The starting design is an 85-residue minibinder aimed at a pyridoxamine 5'-phosphate oxidase family protein from Nitriliruptor, or possibly one domain of it. All structures and binding outcomes here are computed predictions, not measurements.

Target: MGETVARDRNGLEVLSYEECLELLGARRVGRIALVNAGSPVIVPVNYVLDGTSVVIRSAPGAKLDGADRSRPVAFEIDEHDPESRTGWSVLVTGLAEPLEEPDEVERFDRELDAWALGDRDDVHLLRVRAESITGRRLDVPAAPRGG

Starting binder: GRRARDEVRKIERAFRDLGVPLDEEDQEALNRLLARAEQRFADEGSRRDEFRAYDRILAALEDFREEEGPVPAGELLAVVAEAIS

Backbone model:
């Protein structure tokens, strides 16, 4: 009696909402994708999951203000194990906005990983408010694979 | 916050208990709706409106459980979308 799970065209399991959030809550580094001067850019970032929002420290000088206070972005995490041929990914799409409330800034700055040490005075945080959270899992059985 | 997350978990568990097969598109649509619900209720303070939305969804899912025969995923998704609109 097999269980019924959603799968995409390539046979990957489509993750439930709860599974996506569990994975997001269990990791500390991801990648944010945005458009910078007309070109797509992907940057690894330390993050914290706050509800359905992803809070990140932005790159120095990359600040949202004025008419650009809300920008579409994508945020992604993944892991894979080439030995077992398993892995998963989670994609968040939504709007990035500045996080500027002083108590929140102080709290999230402490919670973010300190792998970018020494930049305490130039703290710019972004909150990505999720409009979509989707995920995939490669869960390959240990069966032989045809060539 | 955390309480909105707990209510969304109840909704996902109810879907799972109904045994409704969701294809790729349906699962992604459900994920979008649940993210919207959690964000809306975390941002806004009306706990009465939040309880009413969740109660409507759960009651409708229970009505489907009492019916025999397959339940189309689109119908369930429409119930969720209406309740959080």
């Amino acid at each position: 009696m097999g269980e019924t799970v959603a799968r995409d065209r390539n046979g990957l399991e489509v993750l439930s909402y709860e599974e996506c959030l569990e994975l997001l809550g269990a990791r500390r580094v991801g990648r944010i994708a945005l458009v910078n001067a007309g070109s797509p850019v992907i940057v690894p970032v330390n993050y914290v999951l706050d509800g359905t929002s992803v809070v990140i420290r932005s790159a120095p000088g990359a600040k949202l203000d004025g008419a650009d206070r809300s920008r579409p972005v994508a945020f992604e995490i993944d892991e894979h194990d080439p030995e077992s041929r398993t892995g998963w990914s989670v994609l968040v799409t939504g709007l990035a906005e500045p996080l500027e409330e002083p108590d929140e800034v102080e709290r999230f700055d402490r919670e973010l990983d300190a792998w970018a040490l020494g930049d305490r005075d130039d703290v710019h945080l972004l909150r990505v408010r999720a409009e979509s959270i989707t995920g995939r899992r490669l869960d390959v059985p240990a069966a032989p694979r045809g060539g | 916050g955390r309480r909105a997350r707990d209510e969304v978990r109840k909704i996902e568990r109810a879907f799972r208990d109904l045994g409704v097969p969701l294809d790729e598109e349906d699962q992604e649509a459900l994920n979008r709706l649940l993210a919207r619900a959690e964000q809306r209720f975390a941002d806004e303070g009306s706990r009465r409106d939040e309880f009413r939305a969740y109660d409507r969804i759960l009651a409708a899912l229970e009505d489907f459980r009492e019916e025999e025969g397959p339940v189309p995923a689109g119908e369930l998704l429409a119930v969720v979308a209406e309740a959080i609109s």

The binder's first two helices meet the target around its Tyr17. From helix 1, Arg9 forms a salt bridge with target Glu18, and Glu12 hydrogen-bonds to the backbone of target Tyr17 and Glu18. Helix 2 runs across the neighboring strands, with Glu24 and Glu28 pairing with target Arg136, and Asp43 with target Arg129. Each round mutates the incumbent, the best design so far. Mutations always refer to the binder.

Problem: What does Arg32Asn, in helix 2, do?

Solution: Predicted binding is essentially unchanged, and the starting design stays. Asparagine rests against target Ser132 as arginine did and adds a hydrogen bond to the target's Ile133 backbone. Arginine's length and charge seem dispensable here.

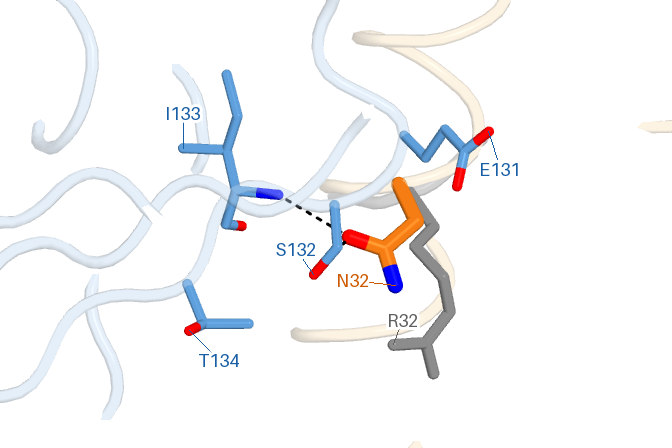
Arg32Asn near target Ser132 and Ile133, with the old side chain gray, the new one orange and target residues blue. Only one of the repeated predictions is pictured each time, with dashes for its possible hydrogen bonds; the text follows the consensus of the predictions, so the two can differ.

Problem: How do Gln27Tyr and Gln39Glu fare together in helix 2?

Solution: The variant is expected to be a much weaker binder and is dropped. Gln27 lay against target Val14, and Gln39 hydrogen-bonded to target Thr52. The variant cannot be placed reliably, so either the added bulk or the added charge could be responsible.

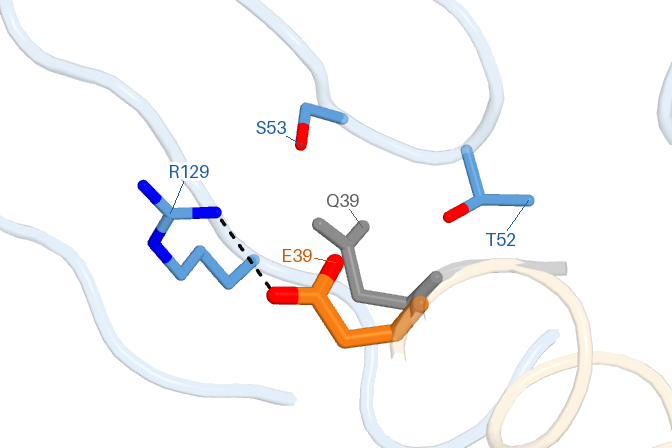
Gln39Glu beside target Thr52, Ser53 and Arg129.

Problem: What if Leu34Val and Glu38Asp shorten two helix 2 side chains?

Solution: Predicted binding is sharply reduced, and the incumbent stands. Leu34 touched target Tyr17, and Glu38 hydrogen-bonded to it. The new binding mode is uncertain, but shorter side chains may fall short of the tyrosine, and both favor helices less.

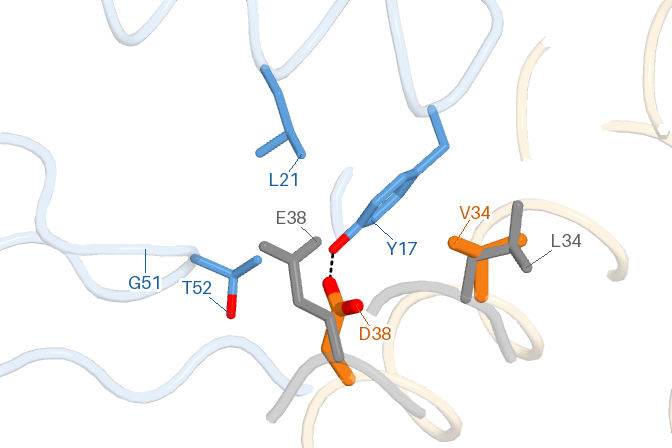
Glu38Asp and Leu34Val with target Tyr17, Leu21 and Thr52.

Problem: What follows from the charge reversals Glu24Arg and Glu38Arg?

Solution: They are predicted to destabilize the complex severely and are discarded. No dependable arrangement emerges. Glu24 sat near target Asp8, which might welcome arginine, but also paired with target Arg136, which would repel it. Glu38's bond to target Tyr17 is at stake too, so neither mutation can be blamed alone.

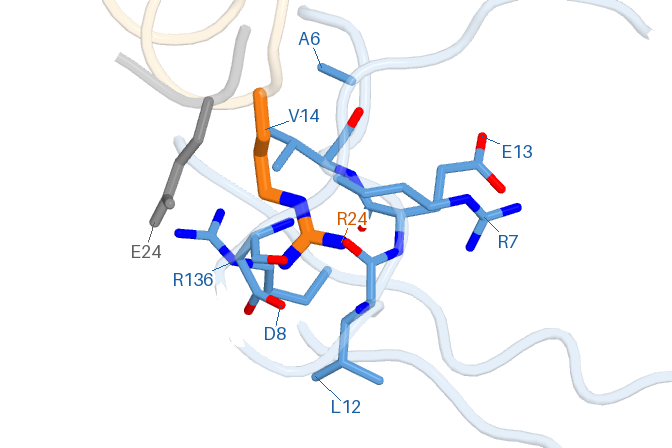
Glu24Arg laid onto the earlier design's pose, near target Asp8, Val14 and Arg136.

Problem: How does Ala35Val, in helix 2, compare?

Solution: It is predicted to stabilize the complex and becomes the incumbent. Valine keeps alanine's contacts with target Tyr17 and Ile133 and also reaches Ala130, probably filling spare room in a hydrophobic hollow. Nearby, binder Glu38 switches its hydrogen bond from target Tyr17 to Thr52.

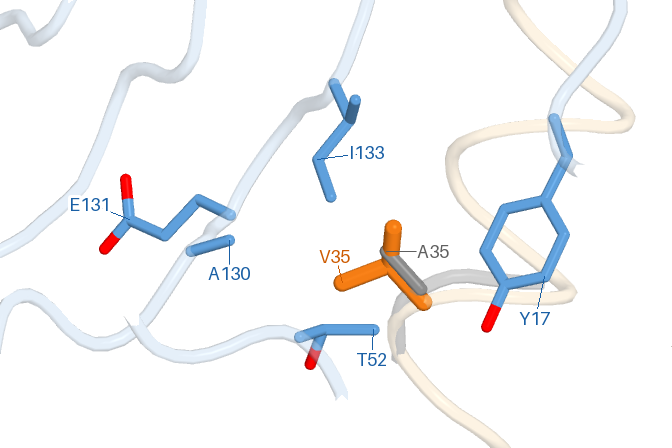
Ala35Val among target Tyr17, Ala130 and Ile133.

Problem: What comes of Val8Ala in helix 1 with Gln39Leu in helix 2?

Solution: The pair is far inferior by the score and is not kept. Ala8 still touches target Tyr17, but leucine cannot make glutamine's hydrogen bonds to target Thr52 and the Ala130 backbone, and it loses steady contact. The salt bridge from binder Asp43 to target Arg129 also disappears. These polar losses are a plausible cause, though Ala8 may contribute.

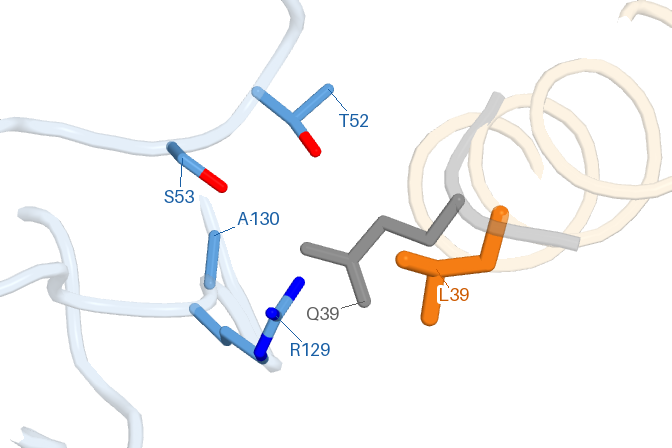
Gln39Leu near target Thr52, Arg129 and Ala130.

Problem: What is the effect of Val35His with Glu38Thr, about a helical turn apart?

Solution: Predicted binding stays about level, so Val35 and Glu38 remain. Histidine retains valine's contacts and adds hydrogen bonds to target Tyr17 and the Ala130 backbone. Threonine touches target Thr52 but lacks glutamate's hydrogen bond to it. The gains and losses may cancel.

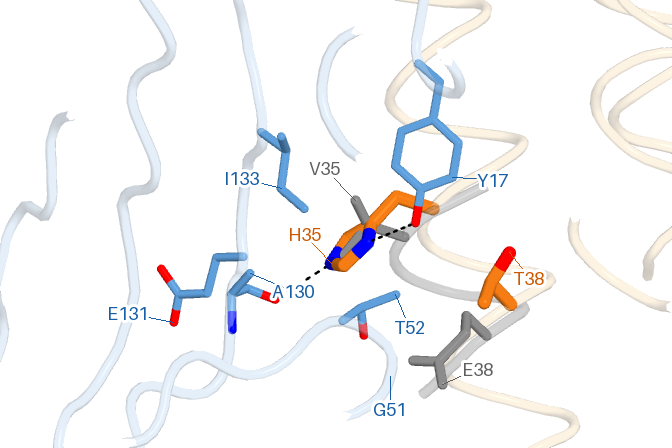
Val35His and Glu38Thr with target Tyr17, Thr52 and Ala130.

Problem: How does the binder respond to Glu12Asn in helix 1 and Pro21Ala in the following loop?

Solution: Predicted binding falls steeply, and both are rejected. Glu12 hydrogen-bonded to the backbone of target Tyr17 and Glu18, whereas the shorter, neutral asparagine only grazes Ser16 and Glu18. Backbone NH groups near the start of a helix suit a carboxylate, so this loss may matter. Position 21 merely brushes target Thr4 either way, though removing proline could loosen the loop.

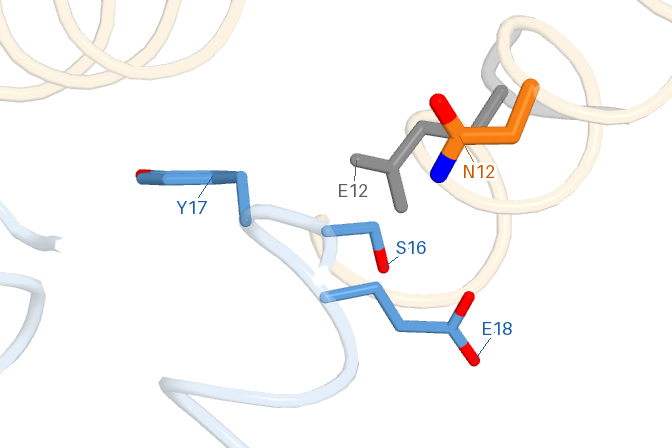
Glu12Asn beside target Ser16, Tyr17 and Glu18.

Problem: What about Glu67Arg in a later loop with Val80Ile in helix 4?

Solution: This design is expected to be a stronger binder and takes over as incumbent. Neither position holds steady contact with the target before or after, so direct contacts do not explain the gain. The effect may be indirect: binder Glu38 returns its hydrogen bond to target Tyr17, and binder Arg5 regains one to the target's Gly51 backbone.

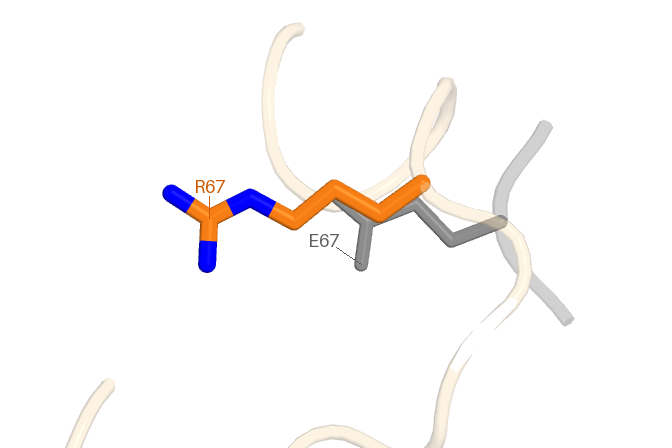
Glu67Arg, with no target residue close enough to be drawn.

Problem: Where do Val8Ser and Glu38Met, one in each interface helix, lead?

Solution: They are predicted to destabilize the complex greatly, and the incumbent holds. Both new side chains touch target Tyr17, but methionine cannot replace glutamate's hydrogen bond to it. The binder shifts position, and its Gln39 lets go of target Thr52.

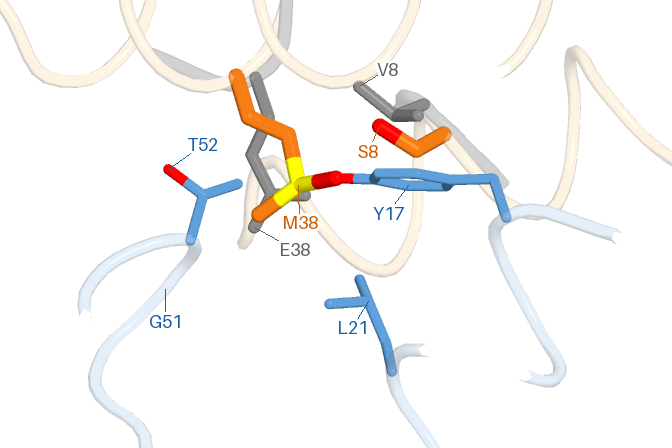
Glu38Met and Val8Ser with target Tyr17, Leu21 and Thr52.

Problem: What does Glu38Met do by itself?

Solution: Predicted binding is again greatly reduced, so Glu38 stays. Methionine spreads over target Tyr17, Leu21, Gly51 and Thr52, yet the hydrogen bond to the tyrosine is gone, as is binder Arg5's to Gly51. This patch seems to prefer a polar partner over extra nonpolar contact, which also fits the tolerated His35 and Thr38 pair.

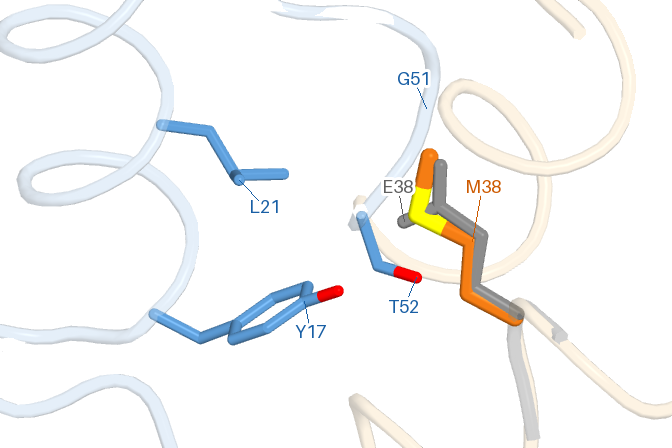
Glu38Met among target Tyr17, Leu21, Gly51 and Thr52.

Problem: How do Gln27Asn and Val35Arg change matters in helix 2?

Solution: The variant is far inferior by the score and is set aside. Its position on the target is unresolved. The hollow by target Tyr17, Ala130 and Ile133 accepts alanine, valine and histidine, but may be too tight for a long, charged arginine. Shortening Gln27, next to target Val14, could also contribute.

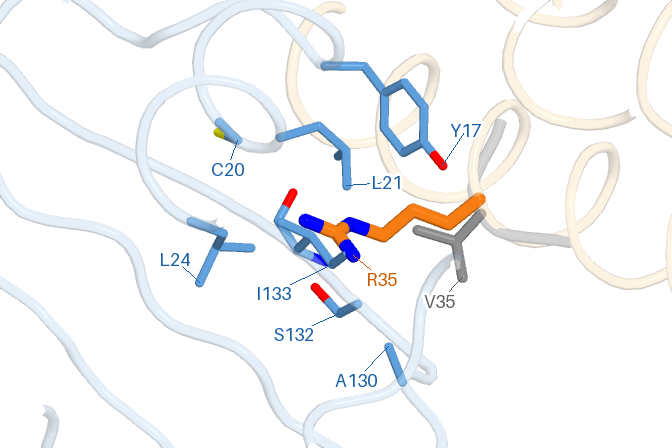
Val35Arg laid onto the earlier design's pose, near target Tyr17, Ala130 and Ile133.

Problem: What happens with Leu34Met alone, in helix 2?

Solution: A much weaker binder is expected, and the mutation is not adopted. Methionine lies against target Tyr17 as leucine did, but helix 1 adjusts. Binder Glu12 stops leaning on Tyr17, and binder Arg5 trades its bond to target Gly51 for a salt bridge with Glu18. The longer side chain may disturb the fit around the tyrosine, though the contacts hardly explain so large a drop.

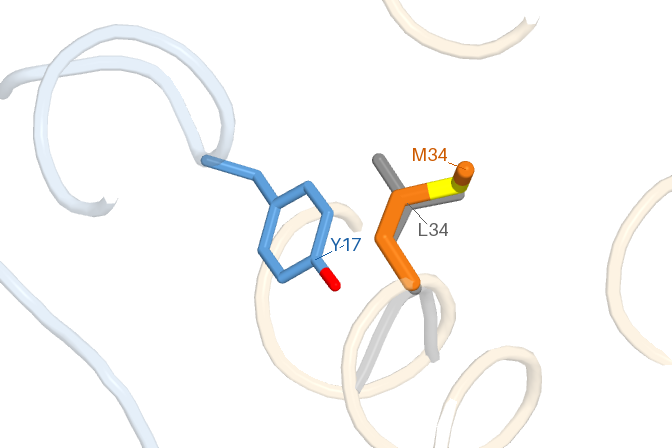
Leu34Met beside target Tyr17.

Problem: What results from Glu12Ile in helix 1 with Leu34Tyr in helix 2?

Solution: Predicted binding is heavily reduced, leaving the incumbent in place. The variant has no trustworthy placement. Isoleucine cannot make Glu12's hydrogen bonds to the target backbone, and a ring at position 34 may crowd target Tyr17. Either could be the cause.

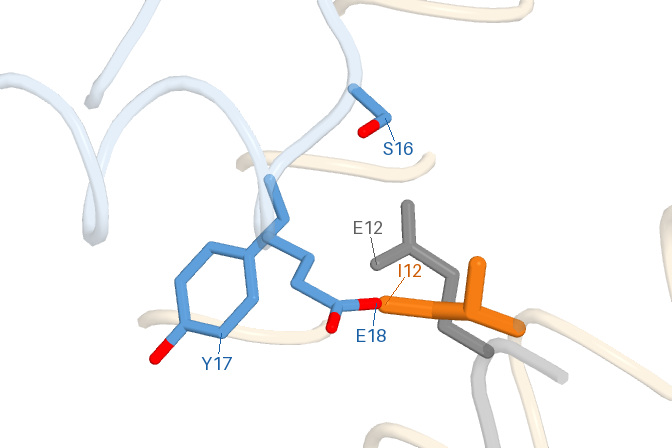
Glu12Ile near target Ser16, Tyr17 and Glu18.

Problem: How does Val8Ser in helix 1 combine with Leu34Met in helix 2?

Solution: Predicted binding is improved, and this becomes the incumbent. Met34 contacts target Tyr17, Ser8 only skims the ring that valine rested on, and binder Gln27 gains contact with target Ala6. Since Leu34Met alone fares badly on the same incumbent, Val8Ser makes the difference in this setting, perhaps by leaving room for methionine. Whether serine would help alone is untested.

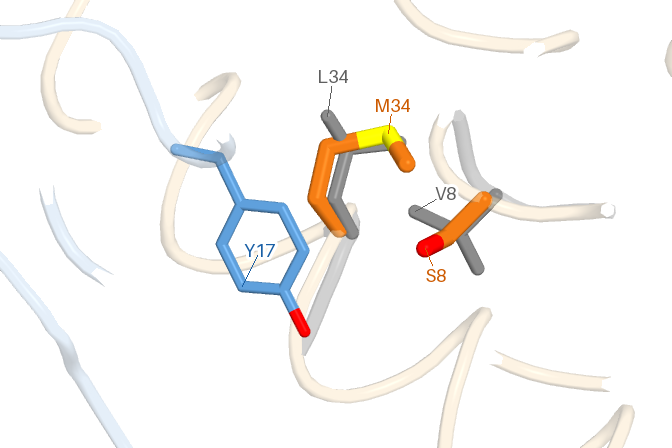
Leu34Met and Val8Ser around target Tyr17.

Problem: What do Gln27Val and Met34Asn do to helix 2?

Solution: They are predicted to destabilize the complex strongly and are not carried forward. Val27 keeps target Val14 but loses Ala6. Asn34 still touches target Tyr17, while binder Glu12 loses its packing against that ring and Glu38 its hydrogen bond. A short polar side chain may support the tyrosine poorly, although the two effects cannot be separated.

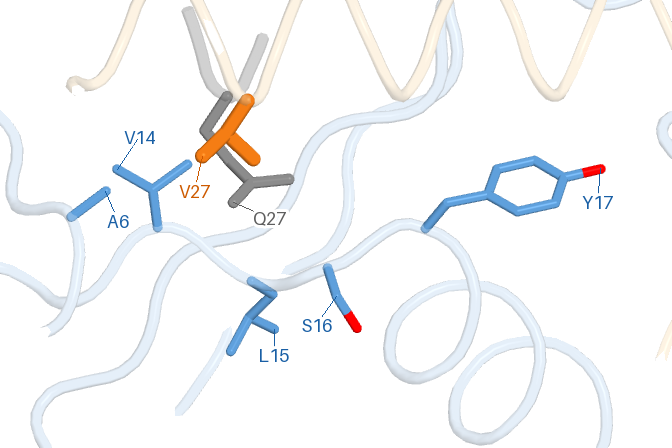
Gln27Val near target Ala6 and Val14.

Problem: How do Leu22Phe and Asp23Asn, in the loop before helix 2, perform?

Solution: The result is far inferior by the score, and the incumbent remains. Both positions only brush target Ala6 before and after, which explains little. Farther along, binder Glu38 loses its hydrogen bond to target Tyr17, so a changed loop might alter how the helices sit.

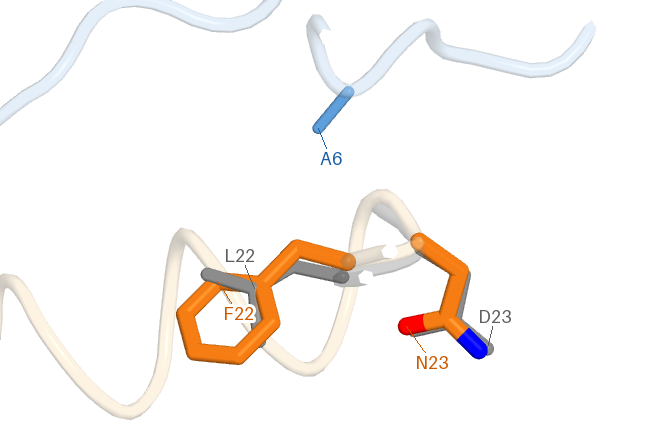
Leu22Phe and Asp23Asn near target Ala6.

The best design carries Val8Ser, Leu34Met, Ala35Val, Glu67Arg and Val80Ile. Its predicted binding is greatly improved over the start, and its interface is modelled with confidence.

Final binder: GRRARDESRKIERAFRDLGVPLDEEDQEALNRLMVRAEQRFADEGSRRDEFRAYDRILAALEDFREREGPVPAGELLAVIAEAIS

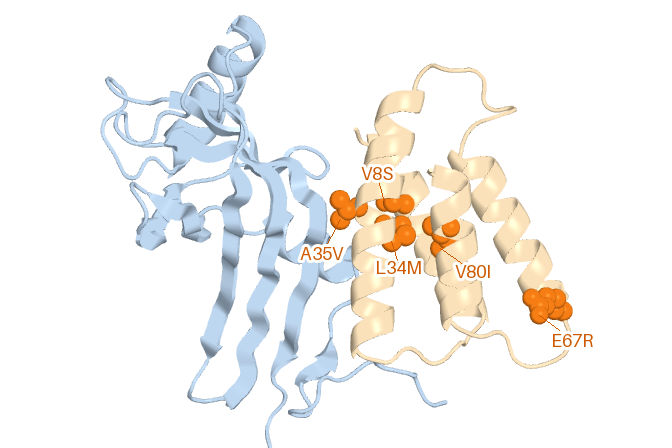
The whole final complex, with the target pale blue, the binder pale orange and side chains that differ from the start as orange spheres.

The predictions favor a binder fitted closely around target Tyr17. They favor a compact hydrophobic residue, valine, at binder position 35, and methionine at 34 when paired with a small serine at 8. Around these they favor polar partners: Glu12 for the backbone of target Tyr17 and Glu18, Glu38 for the tyrosine's hydroxyl, and Gln39 for target Thr52 and the Ala130 backbone.

The best model also retains Asn31's hydrogen bonds to the target backbone and the salt bridges from Arg9 to target Glu18 and from Glu24 and Glu28 to target Arg136, though none is tested in isolation. Position 32 tolerates asparagine, and Arg67 with Ile80 appears to help from a distance.

The clearest things to avoid are methionine at 38, and methionine at 34 while Val8 remains. With less certainty, because the mutations come in pairs, the predictions disfavor replacing Glu12, Gln27 or Gln39, putting arginine at 24, 35 or 38, putting valine, asparagine or tyrosine at 34, and altering the loop before helix 2.